# Side-chain chemistry at an antibody interface with a GNAT family N-acetyltransferase

This site on a GNAT family N-acetyltransferase poses a mixed chemical problem. Its strands and neighboring loops display basic, acidic and nonpolar side chains, and a binder must compensate for the water it displaces from charged groups while fitting the shape of the surface. The binder here is an antibody Fv. Every structure and binding outcome described is predicted by computation, and none is measured.

Target sequence: MSLRADRPARRGDPVTDDDVEIVRDDEASRYRLLLGGGQAGFAKFRASPGRIIFTHTVVDPAFEGRGLGSMLARFVVEDAVRRGERIVPRCPFIAAWLRKHPGYEESIDWPGGQPATA

Starting Fv: VH: QVQLQQSGPRLVRPSQTLSLTCAISGDKIDSTLLEWSWIRQSPSRGLEWLGRTGYHFSWQDDYAVSVKSRITVNPDTSRNQFTLQLNSVTPEDTALYYCARRGHLGRFSGGGFDYWGQGTLVTVSS VL: QSALTQPASVSGSPGQSITISCTGTSSDVGGSSVFSWYQQHPDKAPKVLLYENKKRSSGVSSRFSGSKSGNTASLTISGLQAEDQADYHCSSEDDDDNEVFGGGTKLTVL

Folding the sequences together gives this model.
């Protein structure tokens, strides 16, 4: 099921990409997950040249189970890769997402020891 | 209205365990929008964060390096409270202890420590 | 010693503006650039004024404003009033996600 672009999403409805905006706020050191213009979550980070550490991820529980967390994780990982940043997933949510989605290993520095790479 | 009510002993002997409780009303301890911390204050050290607990996927705890070997922060969802246990105390652990809430989204007053308990002055002395 | 450096004291006259600085280093605070500010009156718990560097907590007067540049955060109080006389603490997170507080600044209103 998808939501039409001209209808605001209701709490509990499946969410489509058309309703979701994810923006990087470098001043506040977080990616913000926006739904209908309101903040529905975020991924906190600390960044330095070539490196980004994800520390905490929060999604409003009213929207959990609707794919918002996975959308956020995909976006921040892909945005970090596009920026040439090495990813340090101290956040358990981002870490778990990365373990489920192979293909980013060359961009990851695992905290506390790395999974084997080829 | 959110309220954090502290309880626990005010005098603890060296080498014993300091145990404090923070009871929460007006919120749920397992809200994923919130984190719950213990912070202490003394004239010599100022404000010193000790540790936190929060429910994000699962219960997640972080402890200050200075006390990490001696501290546990335990949530209790059935009583809607969380505890501090600090083992092997010395007189340097004498301080005013606070529990505090941190919100993660702006509608819950943001990411600062926006609600604090009343404070418990704990003296560690023979 | 605190990983965040604040001046020990500042003073101002009623109606003036004052600014309190808070400086960390990447080695001391892990490069965190996100600060909060707290006001503490005697015998009371701290009260959050600002979070995310410049966002005011609910009910906080617009006379309180914040900014940052690199690892230095600033709290500015405009239109200084007698009740602003208090201790002011900054905080941030270090590389291990520990909260760190500055040593505090005593504001005296003359």
């Amino acid at each position: 099921m998808s939501l039409r672009a001209d209808r605001p999403a209701r709490r509990g409805d499946p969410v489509t990409d058309d309703d979701v905006e994810i923006v990087r706020d470098d001043e506040a050191s977080r990616y913000r997950l926006l739904l209908g213009g309101g903040q529905a979550g975020f991924a906190k980070f600390r960044a330095s040249p070539g490196r980004i550490i994800f520390t905490h991820t929060v999604v409003d529980p009213a929207f959990e189970g609707r794919g918002l967390g996975s959308m956020l994780a995909r976006f921040v990982v892909e945005d970090a890769v596009r920026r040439g940043e090495r990813i340090v997933p101290r956040c358990p949510f981002i870490a778990a997402w990365l373990r489920k989605h192979p293909g980013y290993e060359e961009s990851i520095d695992w905290p506390g020891g790395q999974p084997a790479t080829a | 209205q959110v309220q954090l009510q502290q309880s626990g002993p005010r005098l603890v002997r060296p080498s014993q365990t300091l145990s404090l409780t923070c009871a929460i009303s007006g919120d749920k301890i397992d809200s994923t929008l919130l984190e719950w911390s213990w912070i202490r204050q003394s004239p010599s050290r100022g404000l010193e964060w000790l540790g936190r607990t929060g429910y994000h996927f699962s219960w997640q705890d972080d402890y200050a390096v200075s006390v990490k070997s001696r501290i546990t922060v335990n949530p209790d969802t059935s009583r809607n409270q969380f505890t501090l246990q600090l083992n092997s105390v010395t007189p340097e652990d004498t301080a005013l202890y606070y529990c505090a809430r941190r919100g993660h989204l702006g509608r819950f007053s943001g990411g600062g420590f926006d609600y604090w308990g009343q404070g418990t002055l704990v003296t560690v002395s023979s | 010693q605190s990983a965040l450096t604040q001046p020990a004291s500042v003073s101002g006259s009623p109606g003036q503006s004052i600014t309190i600085s808070c400086t960390g280093t990447s080695s001391d605070v892990g490069g965190s650039s996100v600060f909060s500010w707290y006001q503490q009156h005697p015998d009371k718990a701290p009260k959050v004024l600002l979070y995310e560097n410049k966002k005011r907590s609910s009910g906080v007067s617009s006379r309180f404003s914040g900014s940052k540049s690199g690892n230095t955060a600033s709290l500015t109080i405009s239109g200084l009033q007698a009740e602003d006389q208090a201790d002011y603490h900054c905080s941030s997170e270090d590389d291990d996600d520990n909260e760190v507080f500055g040593g505090g600044t005593k504001l005296t209103v003359l």

Residues are numbered sequentially along each chain, without an antibody numbering scheme. Each candidate is built on and compared with the current lead, initially the starting Fv.

## Light-chain carboxylates

Light-chain E52R, in CDR-L2, is predicted to bind far worse. The glutamate rests against target A28 and forms salt bridges with target R30 and R32. The candidate cannot be placed reliably on the target, but a positive charge facing two arginines would plausibly turn attraction into repulsion.

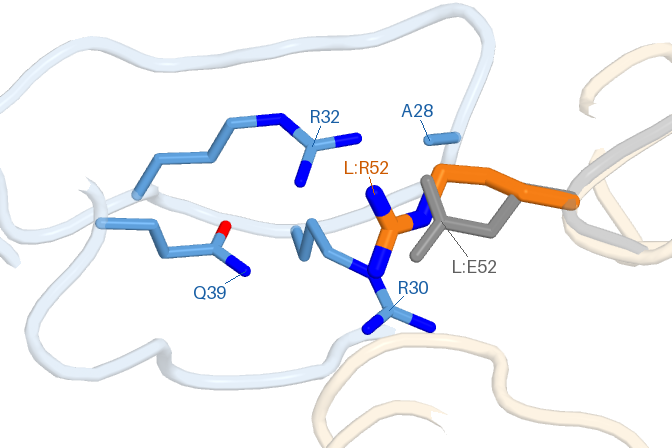
Light-chain E52R is overlaid on the earlier pose near target A28, R30, R32 and Q39, with the old side chain gray, the new one orange and target residues blue. Only one of the repeated predictions is pictured each time, with dashes for its possible hydrogen bonds; the text follows the consensus of the predictions, so the two can differ.

Light-chain E93D, in CDR-L3, gives a predicted gain and becomes the current lead. The glutamate pairs with target K44. Aspartate keeps that salt bridge and adds both a salt bridge and a backbone hydrogen bond to target R46, while light-chain S33 also gains a hydrogen bond to R46. The shorter side chain may let the loop settle against both basic residues.

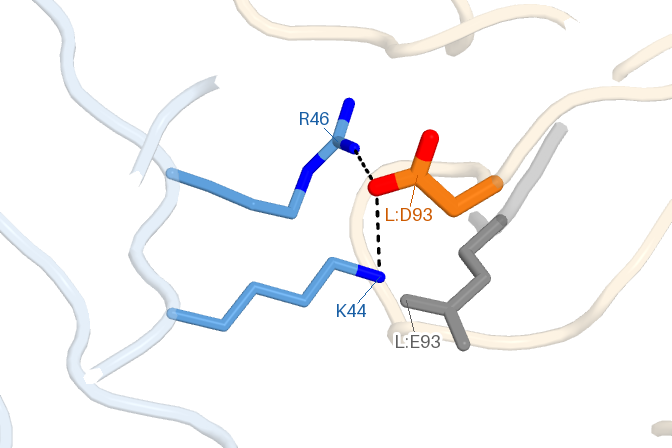
Light-chain E93D is shown with target K44 and R46.

## CDR-H1, CDR-L1 and CDR-H2

Combining heavy-chain L33I with light-chain D28Q leaves predicted binding about the same, and neither is retained. In CDR-H1, leucine lies against target D60 and P61, whereas isoleucine meets target V58. In CDR-L1, a backbone hydrogen bond to target R46 gives way to a glancing contact. The individual effects cannot be separated.

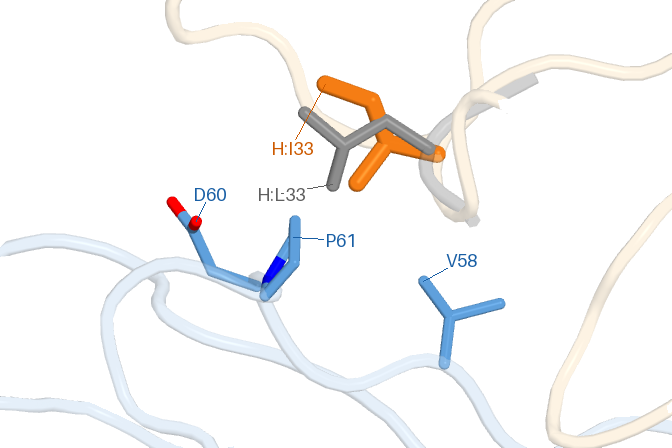
Heavy-chain L33I is shown with target V58, D60 and P61.

Heavy-chain F57D, in CDR-H2, brings a large predicted loss. The ring covers target T57, V59 and F93, while aspartate finds no lasting partner, and CDR-H3 loses some packing as well. This largely nonpolar patch probably offers a carboxylate little in return for shedding its water.

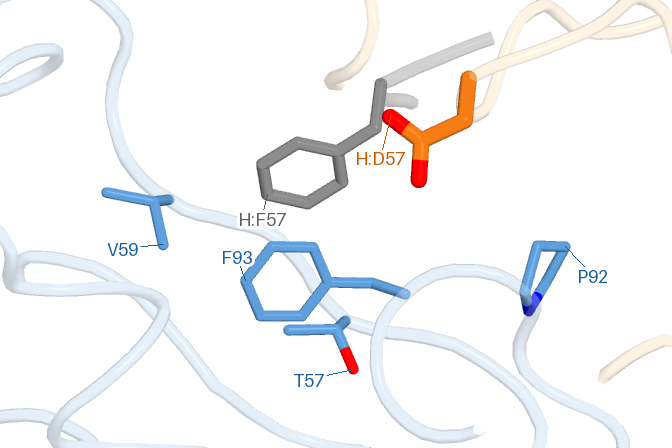
Heavy-chain F57D is shown with target T57, V59, P92 and F93.

## The CDR3 loops

Light-chain D97N is predicted to boost binding and is carried forward. Its salt bridge with target K44 becomes a hydrogen bond, and it stays against target H56 but no longer hydrogen-bonds to it. Packing appears elsewhere, including light-chain S32 against target A47, while light-chain D93 loses its salt bridge to target R46. These exchanges do not clearly explain the gain, although a neutral amide may ease repulsion within a run of aspartates.

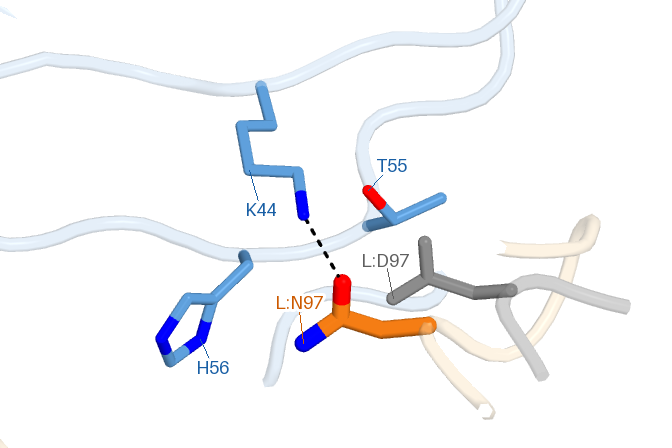
Light-chain D97N is shown with target K44, T55 and H56.

With light-chain D95I, predicted binding is weaker. Both side chains lie against target R46 and I53, but only aspartate forms a salt bridge with R46. Nonpolar contact apparently cannot replace the charge pair.

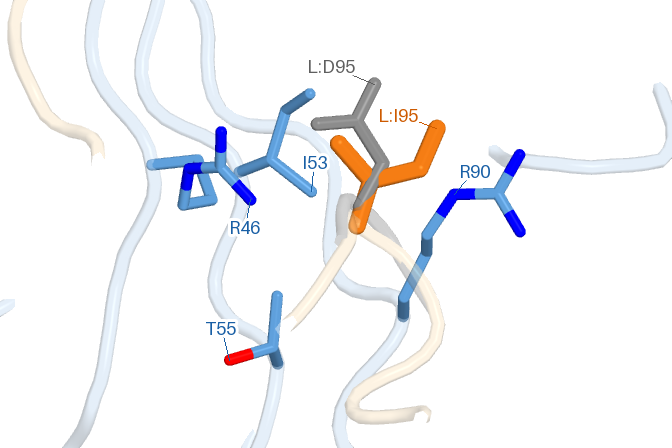
Light-chain D95I is shown with target R46, I53, T55 and R90.

Heavy-chain L105R, in CDR-H3, is disfavored by the calculation. Leucine nestles among target Q39, G41, F42, V58 and D60, whereas arginine holds no stable contact, even with the acidic D60. The surface seems to suit a compact hydrophobic group better than a long, charged one.

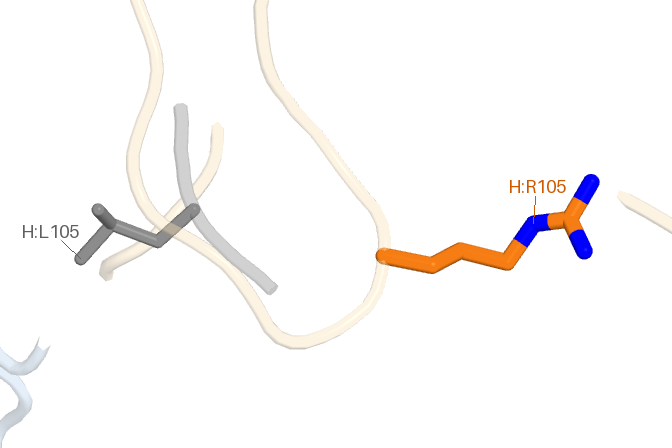
Heavy-chain L105R is shown with the earlier binder overlaid on the new pose and no target residue near enough to draw.

## CDR-L1 and the neighboring CDR3 loops

Light-chain S32M is predicted to diminish binding sharply. Serine fits against target R46 and A47 and hydrogen-bonds to the A47 backbone. Methionine preserves a backbone hydrogen bond to target S29 and touches target D26 and A47, but loses the A47 hydrogen bond and the R46 contact. Both its bulk and its lack of a hydroxyl may matter.

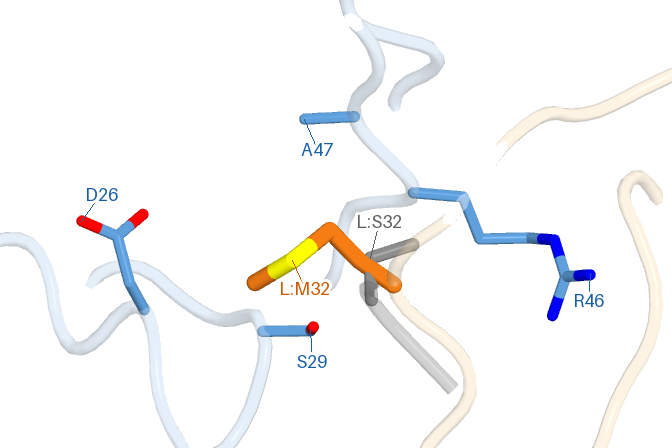
Light-chain S32M is shown with target D26, S29, R46 and A47.

Light-chain D94R produces a predicted loss. The aspartate only grazes target R46 and T55, and arginine gains a backbone hydrogen bond to R46. However, light-chain D96 loses its salt bridge with target R90, and light-chain N97 its packing against target H56. The cost may therefore be indirect, with charge reversal disturbing the rest of CDR-L3.

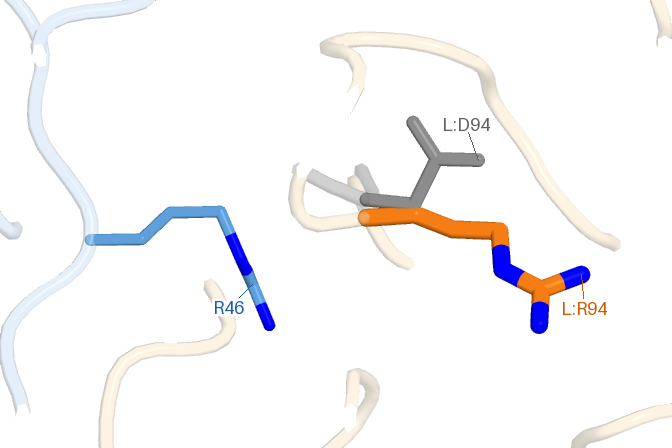
Light-chain D94R is shown with target R46.

The candidate carrying heavy-chain L105K and light-chain D95I is predicted to bind far worse. The Fv shifts on the target, and lysine maintains none of the leucine's contacts. Isoleucine lies against target I53 and R90, without the former salt bridge to target R46. Because D95I alone costs less, the lysine probably adds to the loss.

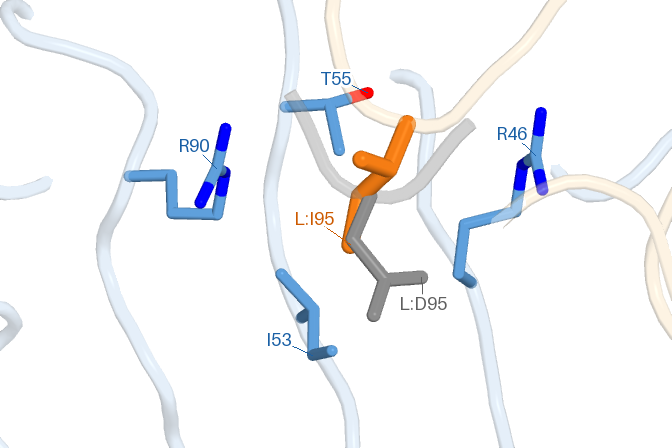
Light-chain D95I, from the paired substitutions, is shown with target R46, I53, T55 and R90.

The calculation disfavors light-chain D95R. The salt bridge to target R46 and the packing against target I53 disappear, and the new positive charge sits near target R90. Together with the isoleucine result, this suggests that the position needs its negative charge.

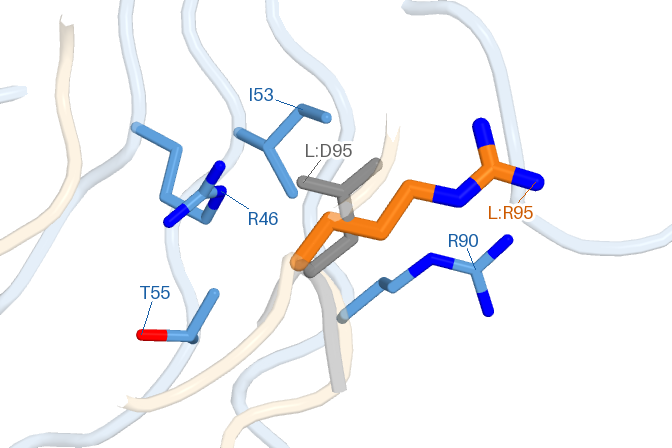
Light-chain D95R is shown with target R46, I53, T55 and R90.

Light-chain S33Y and N53K together make predicted binding much weaker. In the current lead, the serine hydrogen-bonds to target R46, and the CDR-L2 asparagine to both the backbone and side chain of target E27. No dependable binding arrangement emerges for the candidate. Larger side chains may disrupt these bonds, but neither substitution can be singled out.

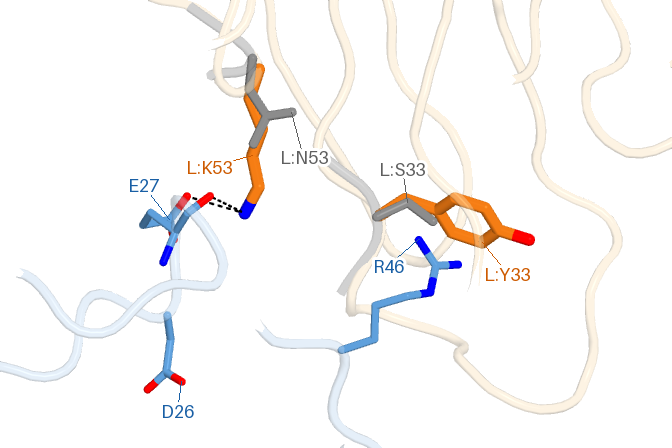
Light-chain S33Y and N53K are shown with target D26, E27 and R46.

Light-chain S32N is predicted to bind worse. Asparagine retains the hydrogen bonds to target S29 and A47 but, like methionine, gives up the packing against target R46. Its polarity may explain the milder loss, while both results suggest that a small residue fits best.

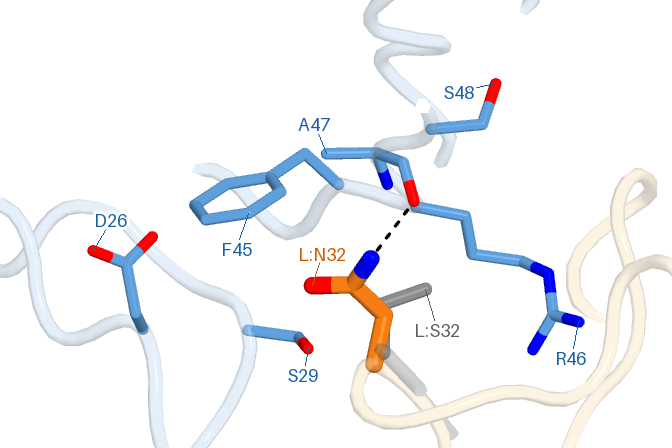
Light-chain S32N is shown with target D26, S29, F45, R46, A47 and S48.

Light-chain D28Q, now on its own, is predicted to diminish binding. In the current lead, the aspartate forms a salt bridge with target R46, where glutamine offers only a backbone hydrogen bond. The lost charge pair is a likely cause. That bridge is absent from the earlier lead on which D28Q accompanies heavy-chain L33I, which may explain the different outcomes.

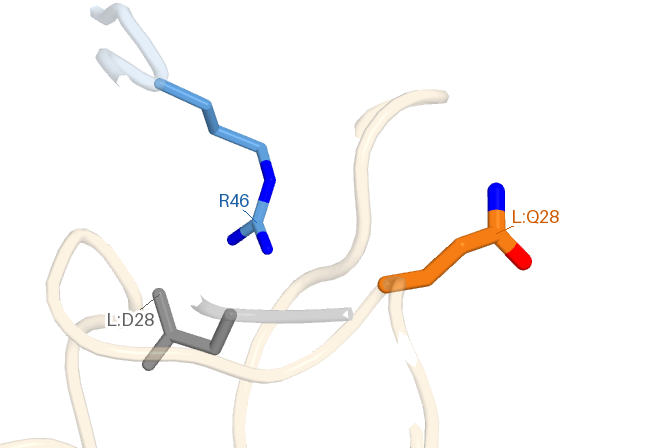
Light-chain D28Q is shown with target R46, with the earlier binder overlaid on the new pose.

## The heavy-chain side and its surroundings

Heavy-chain H104S with light-chain V34S gives a large predicted loss. The histidine contacts target F42 and V58, but its replacement reaches only V58. The valine contacts target A28 and S29, but its replacement reaches only A28. Heavy-chain L33 also loses touch with target D60 and P61. Reduced packing is a reasonable explanation, though each substitution's share is unknown.

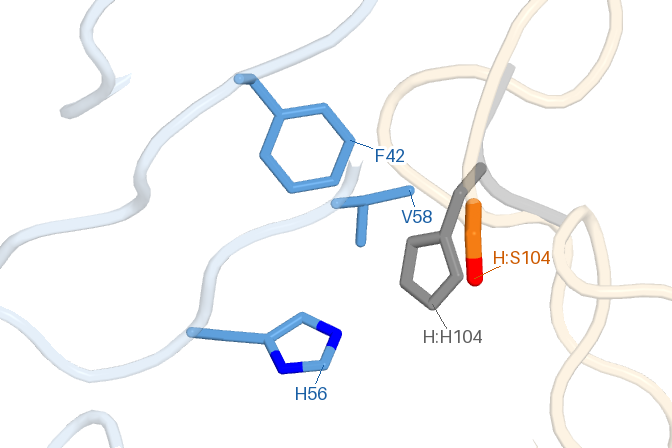
Heavy-chain H104S is shown with target F42, H56 and V58.

Heavy-chain T32G with heavy-chain H56N is favored by the calculation, and both enter the current lead. In CDR-H1, threonine rests on target P61, whereas glycine only brushes target V58 and P61. In CDR-H2, histidine lies against the target's own H56, whereas asparagine meets target V58. Smaller residues may help the loops settle, but the contacts establish neither the cause nor which substitution matters.

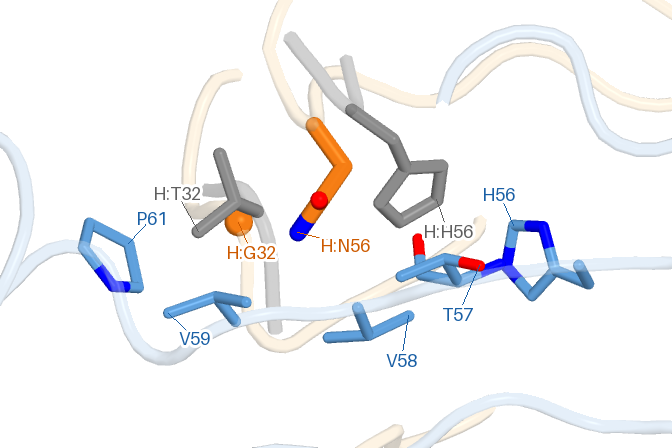
Heavy-chain T32G and H56N are shown with target H56, T57, V58, V59 and P61.

Heavy-chain K28S leaves predicted binding essentially unchanged and is not kept. Neither residue at this CDR-H1 position makes a persistent contact with the target, consistent with a location outside the interface.

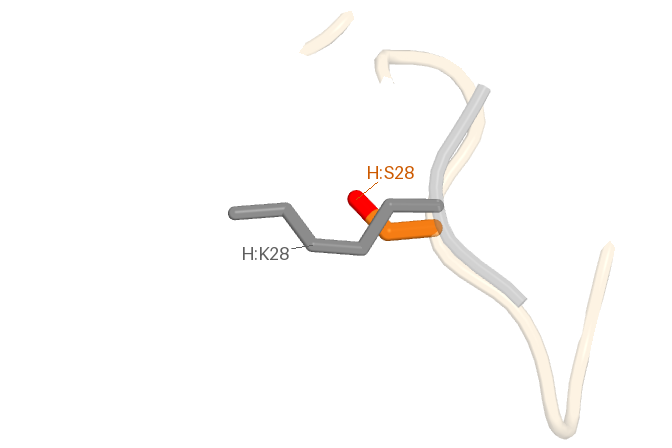
Heavy-chain K28S is shown with no target residue near enough to draw.

## The assembled interface

The best design overall carries light-chain E93D and D97N and heavy-chain T32G and H56N. It is predicted to bind far better than the starting Fv, and its interface is modelled with confidence.

Final Fv: VH: QVQLQQSGPRLVRPSQTLSLTCAISGDKIDSGLLEWSWIRQSPSRGLEWLGRTGYNFSWQDDYAVSVKSRITVNPDTSRNQFTLQLNSVTPEDTALYYCARRGHLGRFSGGGFDYWGQGTLVTVSS VL: QSALTQPASVSGSPGQSITISCTGTSSDVGGSSVFSWYQQHPDKAPKVLLYENKKRSSGVSSRFSGSKSGNTASLTISGLQAEDQADYHCSSDDDDNNEVFGGGTKLTVL

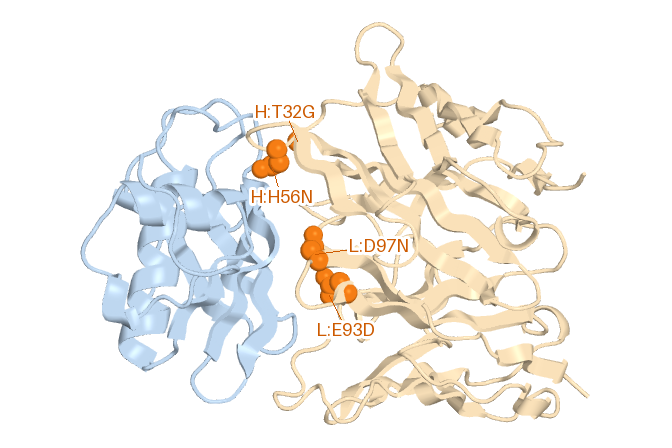
The whole final complex is shown with the target pale blue, the binder pale orange and side chains that differ from the start as orange spheres.

Opposite the target's basic residues, the predictions favor well-placed light-chain carboxylates: E52 facing target R30 and R32, D93 facing target K44, and D95 facing target R46. Light-chain D96 pairs with target R90 but is untested, and light-chain D28 and D94 are preferred to the replacements tried. More negative charge is not always favored, since neutral asparagine outperforms aspartate at light-chain position 97. A small hydrogen-bonding serine suits light-chain position 32, beside target A47.

On the nonpolar surface, the predictions favor aromatic heavy-chain F57 against target V59 and F93, and aliphatic heavy-chain L105 against target G41, F42 and V58. Heavy-chain G32 with N56, heavy-chain H104 with light-chain V34, and light-chain S33 with N53 are supported only as pairs. The calculations argue against arginine in place of the light-chain acids, larger residues at light-chain position 32, and charged side chains at heavy-chain positions 57 and 105.